The starting design is a 74-residue helical minibinder that lays two helices across a sheet of Topoisomerase II and the acidic loops around it. All structures and binding effects described here are computed, not measured, and may be mistaken.

Target (possibly a single domain): MRMTASLLMANPRDEEEDDMALLCCHGTAGEMFLMTRFPDEEELEITLGEEPYLLRDLKVTLSAKRLLVEVAARDADVFGGDDVLEIEHASDGADRAEIEETLRILLAGVGTLEIN

Starting design: SEGLQKKQFRALFRKISKAVEEYAKNNGINLTKREKATAEFLFKMHLFRQNPFSEATSFTPEEVLKKFEEFVAQ

Predicted complex (target, then binder):
Amino acid sequence: MRMTASLLMANPRDEEEDDMALLCCHGTAGEMFLMTRFPDEEELEITLGEEPYLLRDLKVTLSAKRLLVEVAARDADVFGGDDVLEIEHASDGADRAEIEETLRILLAGVGTLEIN
Amino acid sequence: SEGLQKKQFRALFRKISKAVEEYAKNNGINLTKREKATAEFLFKMHLFRQNPFSEATSFTPEEVLKKFEEFVAQ
């Protein structure tokens, strides 16, 4: 599955949401992709569309132009049957640094992060 | 313009967070942090399906609370 970000934002620690880490992408076709995690929990919640999923064993790749989210085949329902979500983005260096920090928190102990 | 959009989006998310908190207090509902986050997400999805970005980000806190009350009454 592919989407183009009209907005890609991240917060490594939302003090008003019990220090929840959040990555949110609003797509140009009206898509909403969300990754959330509380620091005292070992669960990553991912949502694309209407239903959240608690996932592990995922791989996220962040580059200058793309964010790839690869899930285990058993979890492909999160993307409507695809095991990869590709997000095209144009985040600048400062925004990308914040996104990277947030992804490290989101994926700690439940997935892997590759920075290209 | 992109930096302004991110600021507007974050401000809307704060209004949504406060609306869910206020609704729960007004109705004596005790939400866990996960339940609160889920309600916020579902309402965010609802708002963006019903409203363009510029309109949704311009709602006052009172308008956001009223729309949340309507959403949960469905």

On binder helix 1, Phe9 and Phe13 cover a nonpolar patch that includes target Leu7, Met9, Leu22 and Cys24. On helix 2, binder Phe41, Met45 and Phe48 lie over the region around target Met32 and Leu34. Lysines and arginines on both helices pair with the target's acids. Each mutant is made from, and compared with, the working design, meaning the best so far.

The first mutant combines Lys18→Ser and Lys33→Gln. Its predicted affinity is far lower than that of the starting design. Binder Lys18 only grazes target Glu16, whereas Lys33 rests against target Asp18 and Phe38 and forms a salt bridge with Asp40. The mutant cannot be placed reliably, so the lost bridge is only the likeliest cause.

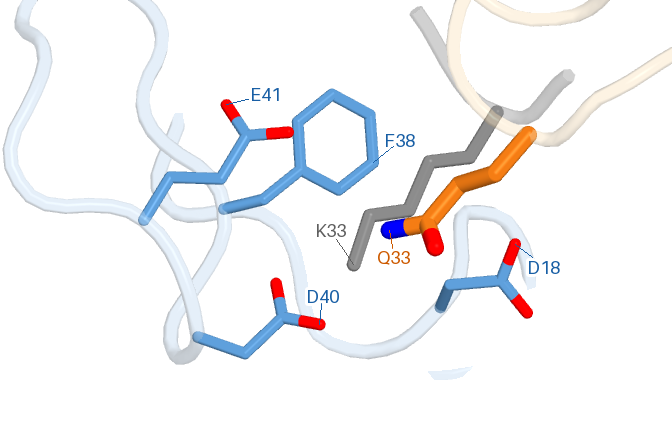
Lys33→Gln near target Asp18, Phe38 and Asp40, with the old side chain in gray, the new one in orange and target residues in blue. The close-ups each come from a single predicted structure, whose polar contacts are dashed; the text follows the consensus of the predictions, so the two can differ.

Next come Lys33→Phe and Glu40→His. Owing to this pair, the modelled complex weakens greatly, and no dependable arrangement emerges. Histidine should ease the repulsion between binder Glu40 and target Glu17, but phenylalanine cannot pair with target Asp40, which may cost more than that relief is worth.

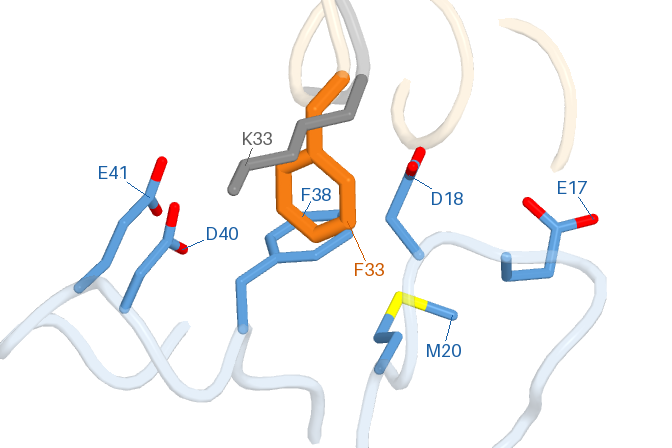
Lys33→Phe, overlaid on the working design's pose, beside target Asp18, Phe38 and Asp40.

The Arg49→Tyr mutant brings no real gain or loss in predicted binding, and the working design stays. Binder Arg49 forms a salt bridge with target Glu50, while tyrosine finds no lasting partner. This bridge apparently contributes little, as is common for charge pairs that compete with water.

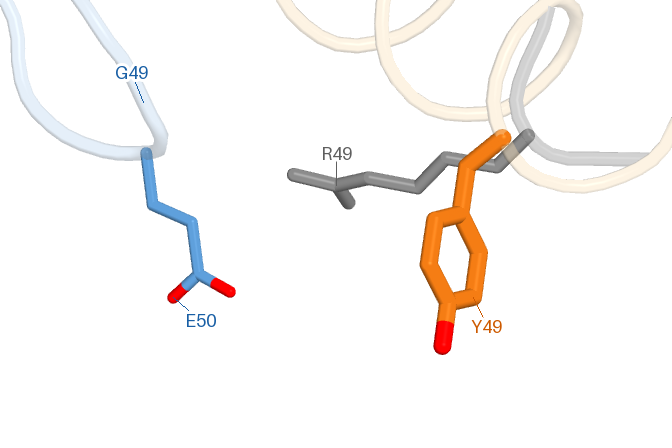
Arg49→Tyr next to target Gly49 and Glu50.

Phe9→Leu and Met45→Val change one nonpolar residue on each contacting helix. Computed affinity is higher, and both edits enter the working design. Binder Leu9 keeps target Leu7 and Met9 but gives up Cys24 and Met32, while Val45 keeps target Met32 and Gly49 and adds Leu48. Elsewhere, binder Gln5 reaches target Leu7, and binder Thr38 meets target Pro52 and hydrogen-bonds to Glu45. Smaller side chains may let the helices settle better, though neither edit can be credited alone.

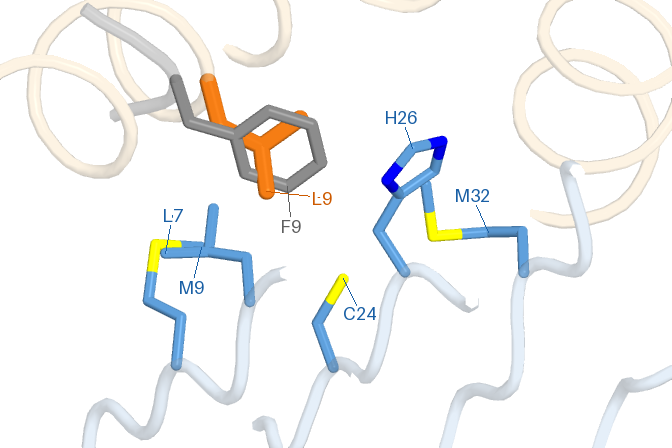
Phe9→Leu among target Leu7, Met9, Cys24 and Met32.

Arg34→Lys exchanges one positive side chain for another. As a result, the predicted complex weakens sharply. Binder Arg34 bridges to target Glu41 and Glu45, hydrogen-bonds to Thr36 and lies against Phe38, whereas the mutant's placement is uncertain. With the surrounding residues as they are, lysine's single amino group probably cannot sustain the network held by arginine's broad tip.

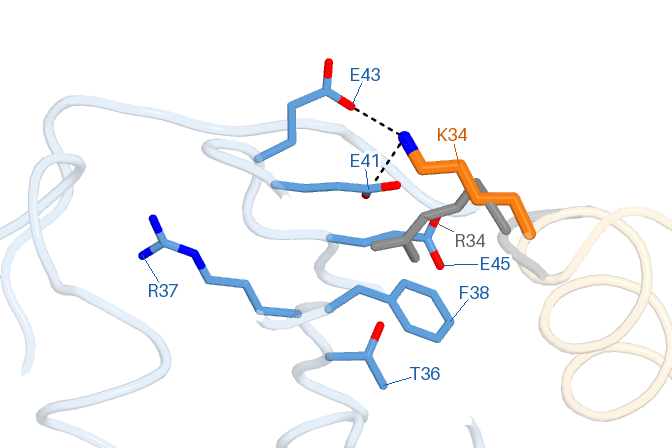
Arg34→Lys with target Thr36, Phe38, Glu41 and Glu45.

The Lys6→Tyr mutant is one to drop, as it is expected to bind far worse. Binder Lys6 lays its carbon chain on target Leu7 and offers its charge to Asp95. The tyrosine's contacts cannot be read with confidence, but a neutral, bulky ring is unlikely to do both jobs.

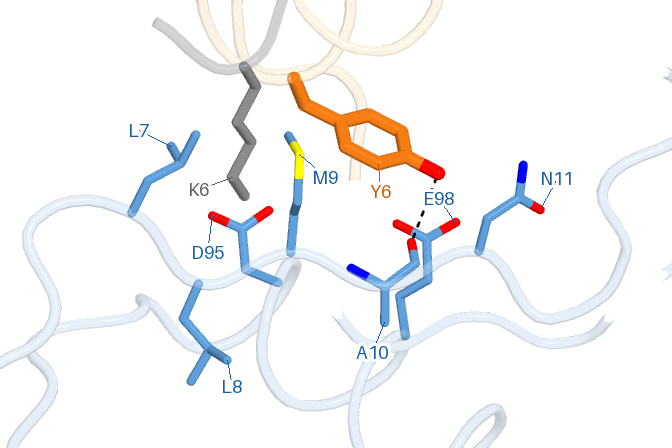
Lys6→Tyr near target Leu7, Met9 and Asp95.

Arg10→Met lies one turn further along helix 1. Predicted affinity is far higher than the working design's, and the edit is carried forward. By this stage binder Arg10 only leans on target Met9, without the bridge to target Glu98 seen at the start. Methionine keeps the Met9 contact and plausibly suits that nonpolar neighbor better than an unpaired charge does. Binder Arg14 also gains a bridge to target Asp14 and contact with Glu16.

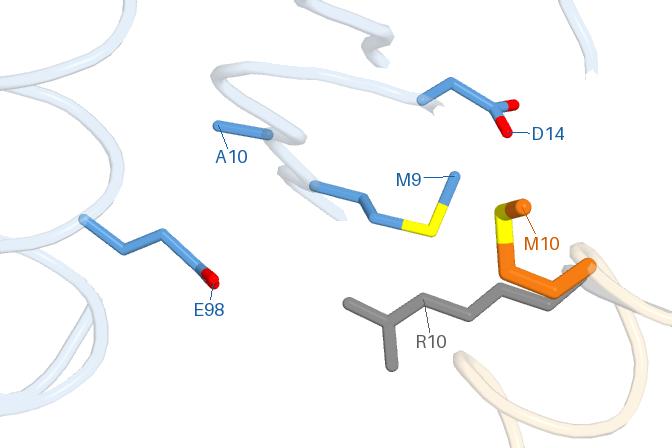
Arg10→Met beside target Met9, Asp14 and Glu98.

With Phe13→Tyr and Glu40→Arg together, the modelled complex becomes much weaker. Binder Arg40 turns a repulsion with target Glu17 into a salt bridge, but binder Ser17 loses its hydrogen bond to that same acid. Binder Tyr13 retains target Met9 and Leu22 and loses Cys24. A hydroxyl pushed into this nonpolar patch may be the problem, although the two effects cannot be separated.

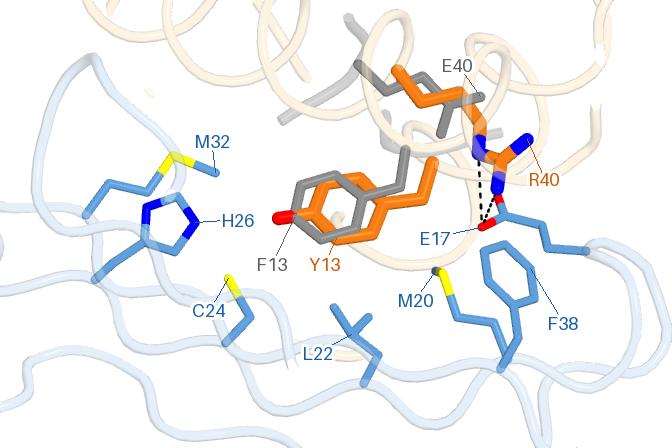
Phe13→Tyr and Glu40→Arg with target Glu17, Leu22 and Cys24.

The mutant carrying Arg34→Met and Glu40→Asp is set aside, with far poorer predicted binding and no trustworthy position on the target. Methionine cannot replace the salt bridges to target Glu41 and Glu45, and aspartate keeps a negative charge at the position facing target Glu17. Polar contacts are presumably lost with nothing in return.

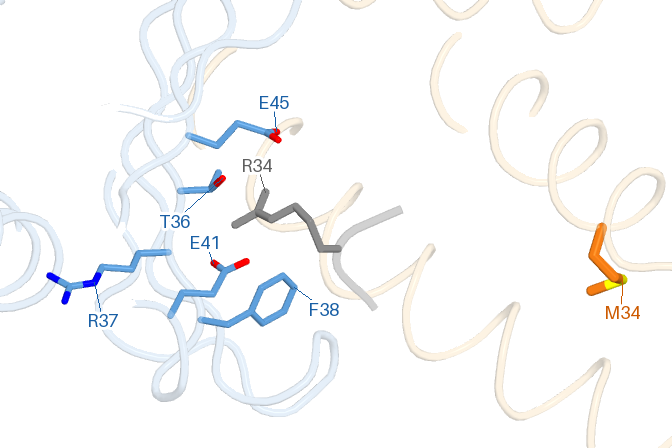
Arg34→Met, overlaid on the working design's pose, near target Phe38, Glu41 and Glu45.

Lys6→Ala and Arg49→Leu each remove a positive charge. Computed affinity falls far below that of the working design. Binder Ala6 hardly reaches target Leu7 and Met9 and cannot bridge to Asp95, while binder Leu49 lets go of target Glu50. Since position 49 tolerated tyrosine earlier, suspicion falls mainly on the loss of Lys6.

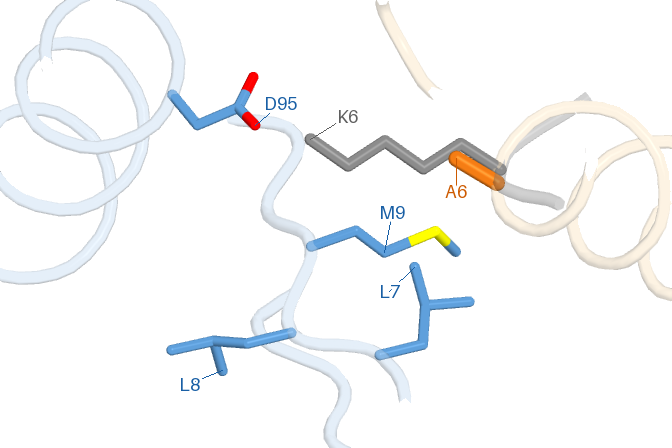
Lys6→Ala facing target Leu7, Met9 and Asp95.

Leu42→Val and Phe48→Ile put smaller, β-branched residues on helix 2. Owing to these edits, the complex is predicted to weaken greatly. Binder Val42 keeps target Glu50 and Pro52 but loses Glu51, and Ile48 keeps target Met32 but loses His26. Binder His46 gains a hydrogen bond to target Glu50, yet binder Phe41 and Val45 part from target Thr47 and Leu48, respectively. Thinner packing and the poorer helix propensity of β-branched residues could both contribute.

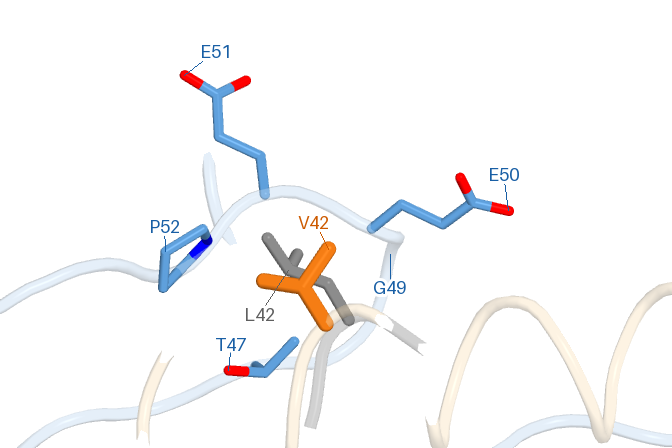
Leu42→Val beside target Glu50, Glu51 and Pro52.

The mutant with Lys6→Phe and Arg34→Asn is dropped, its expected binding being far worse. The edits remove the charges that pair with target Asp95 on one side and Glu41 and Glu45 on the other. No convincing bound structure results, and either loss might be enough.

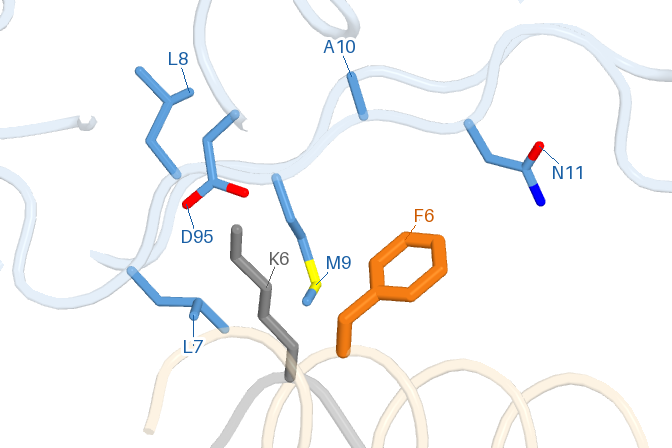
Lys6→Phe near target Leu7, Met9 and Asp95.

Arg34→Leu is made on its own. Compared with the working design, its predicted affinity is far lower, and how it docks is unresolved. Leucine could in principle touch target Phe38, but it offers nothing polar to Thr36, Glu41 or Glu45. This suggests that nonpolar bulk alone does not satisfy the site.

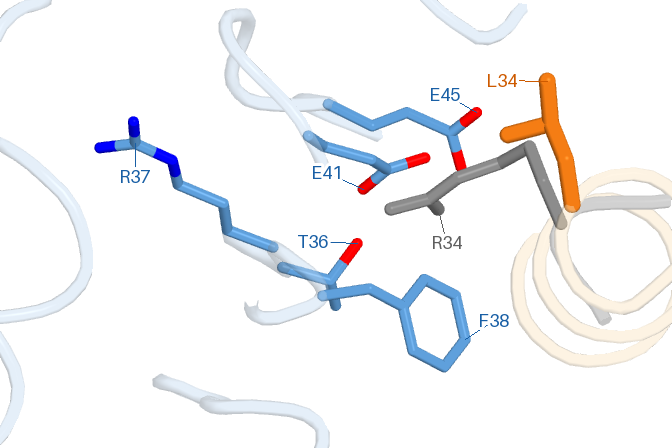
Arg34→Leu, overlaid on the working design's pose, among target Thr36, Phe38, Glu41 and Glu45.

Lys33→Tyr and Arg34→Lys alter adjacent residues. Together they leave the modelled complex much weaker, with no well-defined geometry. Tyrosine lacks the charge for target Asp40, and lysine has already fared poorly as a lone edit, so both probably loosen the hold on this acidic loop.

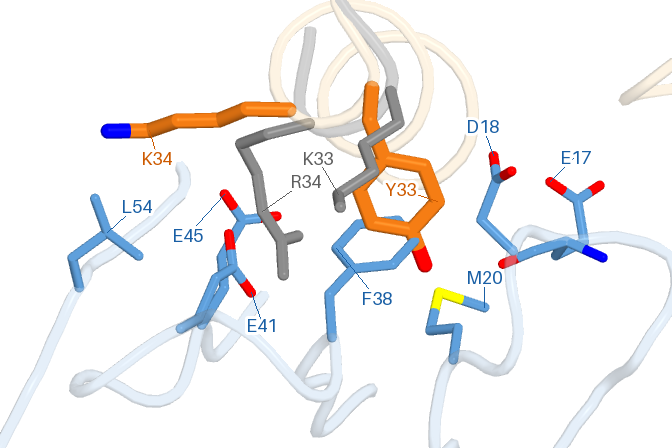
Lys33→Tyr and Arg34→Lys, overlaid on the working design's pose, with target Asp18, Phe38, Glu41 and Glu45.

The mutant with Arg34→Lys and Phe41→Asn is a keeper, predicted to bind far better, and becomes the working design. Binder Lys34 leaves arginine's partners to bridge with target Glu43 and rest on Leu54. Binder Asn41 gives up the ring's contact with target Met20, keeps Leu34 and Thr47, and hydrogen-bonds to Thr36 and Glu45. Both of those were arginine's partners, so asparagine appears to take over part of its job, leaving lysine free to turn elsewhere. That would explain why Lys34 does poorly alongside Phe41, although Asn41 is never tested alone.

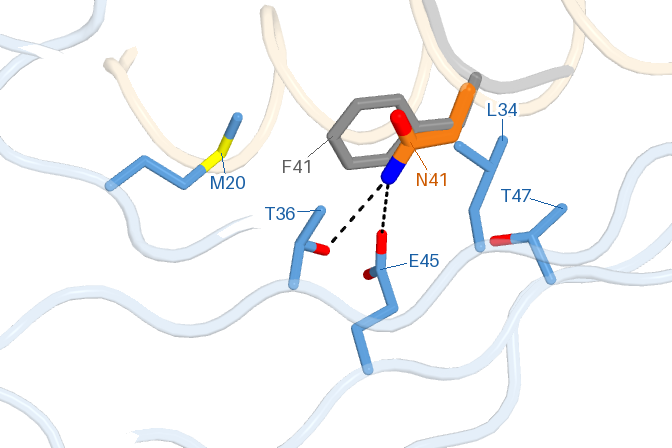
Phe41→Asn over target Leu34, Thr36, Glu45 and Thr47.

Ser17→Leu is paired with Glu40→Tyr. Computed affinity is lower, so the working design stands. Binder Tyr40 replaces the repulsion with a contact against target Glu17, but binder Leu17 only brushes that acid where serine made a hydrogen bond. Binder Lys36 loses its bridge to it as well. Target Glu17 seems to prefer polar partners to added bulk.

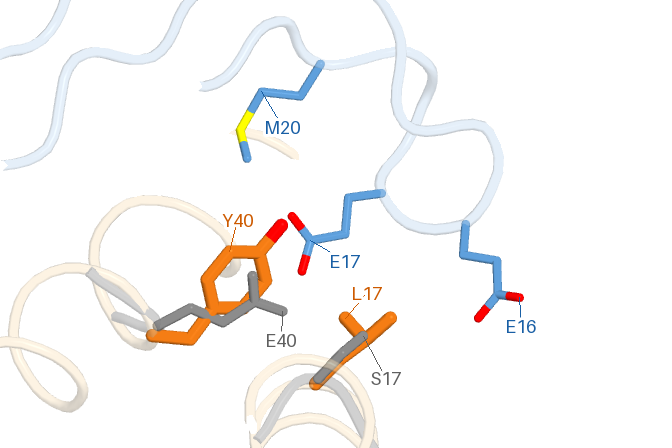
Ser17→Leu and Glu40→Tyr around target Glu16, Glu17 and Met20.

The best design overall carries Phe9→Leu, Arg10→Met, Arg34→Lys, Phe41→Asn and Met45→Val. It is predicted to bind far better than the start, with a confidently modelled interface.

Final design: SEGLQKKQLMALFRKISKAVEEYAKNNGINLTKKEKATAENLFKVHLFRQNPFSEATSFTPEEVLKKFEEFVAQ

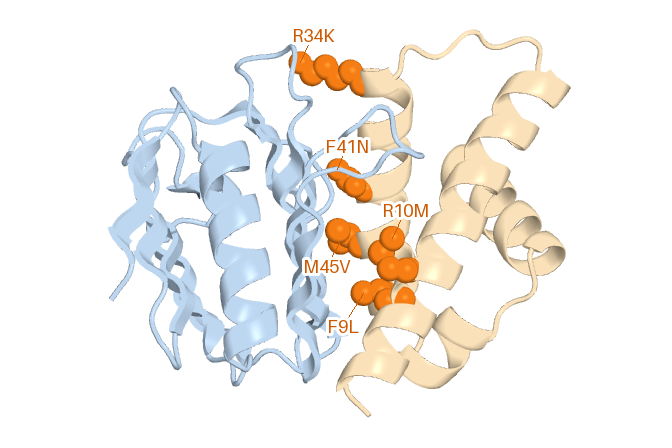
The whole final complex, with the target in pale blue, the binder in pale orange and side chains that differ from the start as orange spheres.

For this target, the predictions favor fitted nonpolar contacts over the sheet, bordered by positive charges. On binder helix 1, that means Leu9, Met10 and Phe13 against the patch around target Met9, with methionine at position 10 the best-supported single edit. On helix 2, it means Val45 and Phe48 near target Met32, and Leu42 along the loop bearing target Pro52. Size needs judging site by site, since shrinking binder positions 9 and 45 together helps predicted binding, while shrinking 42 and 48 together hurts it.

The predictions also favor binder Lys6 for target Asp95 and, on the evidence of paired edits, Lys33 for target Asp40 and Ser17 for target Glu17. Target Thr36 and Glu45 appear to need hydrogen-bond donors, best supplied here by binder Asn41, with Lys34 reaching target Glu43. Binder position 49 looks more forgiving. The changes to avoid are neutral residues at binder positions 6, 33 and 34, lysine at 34 while phenylalanine remains at 41, and probably a hydroxyl on the ring at 13.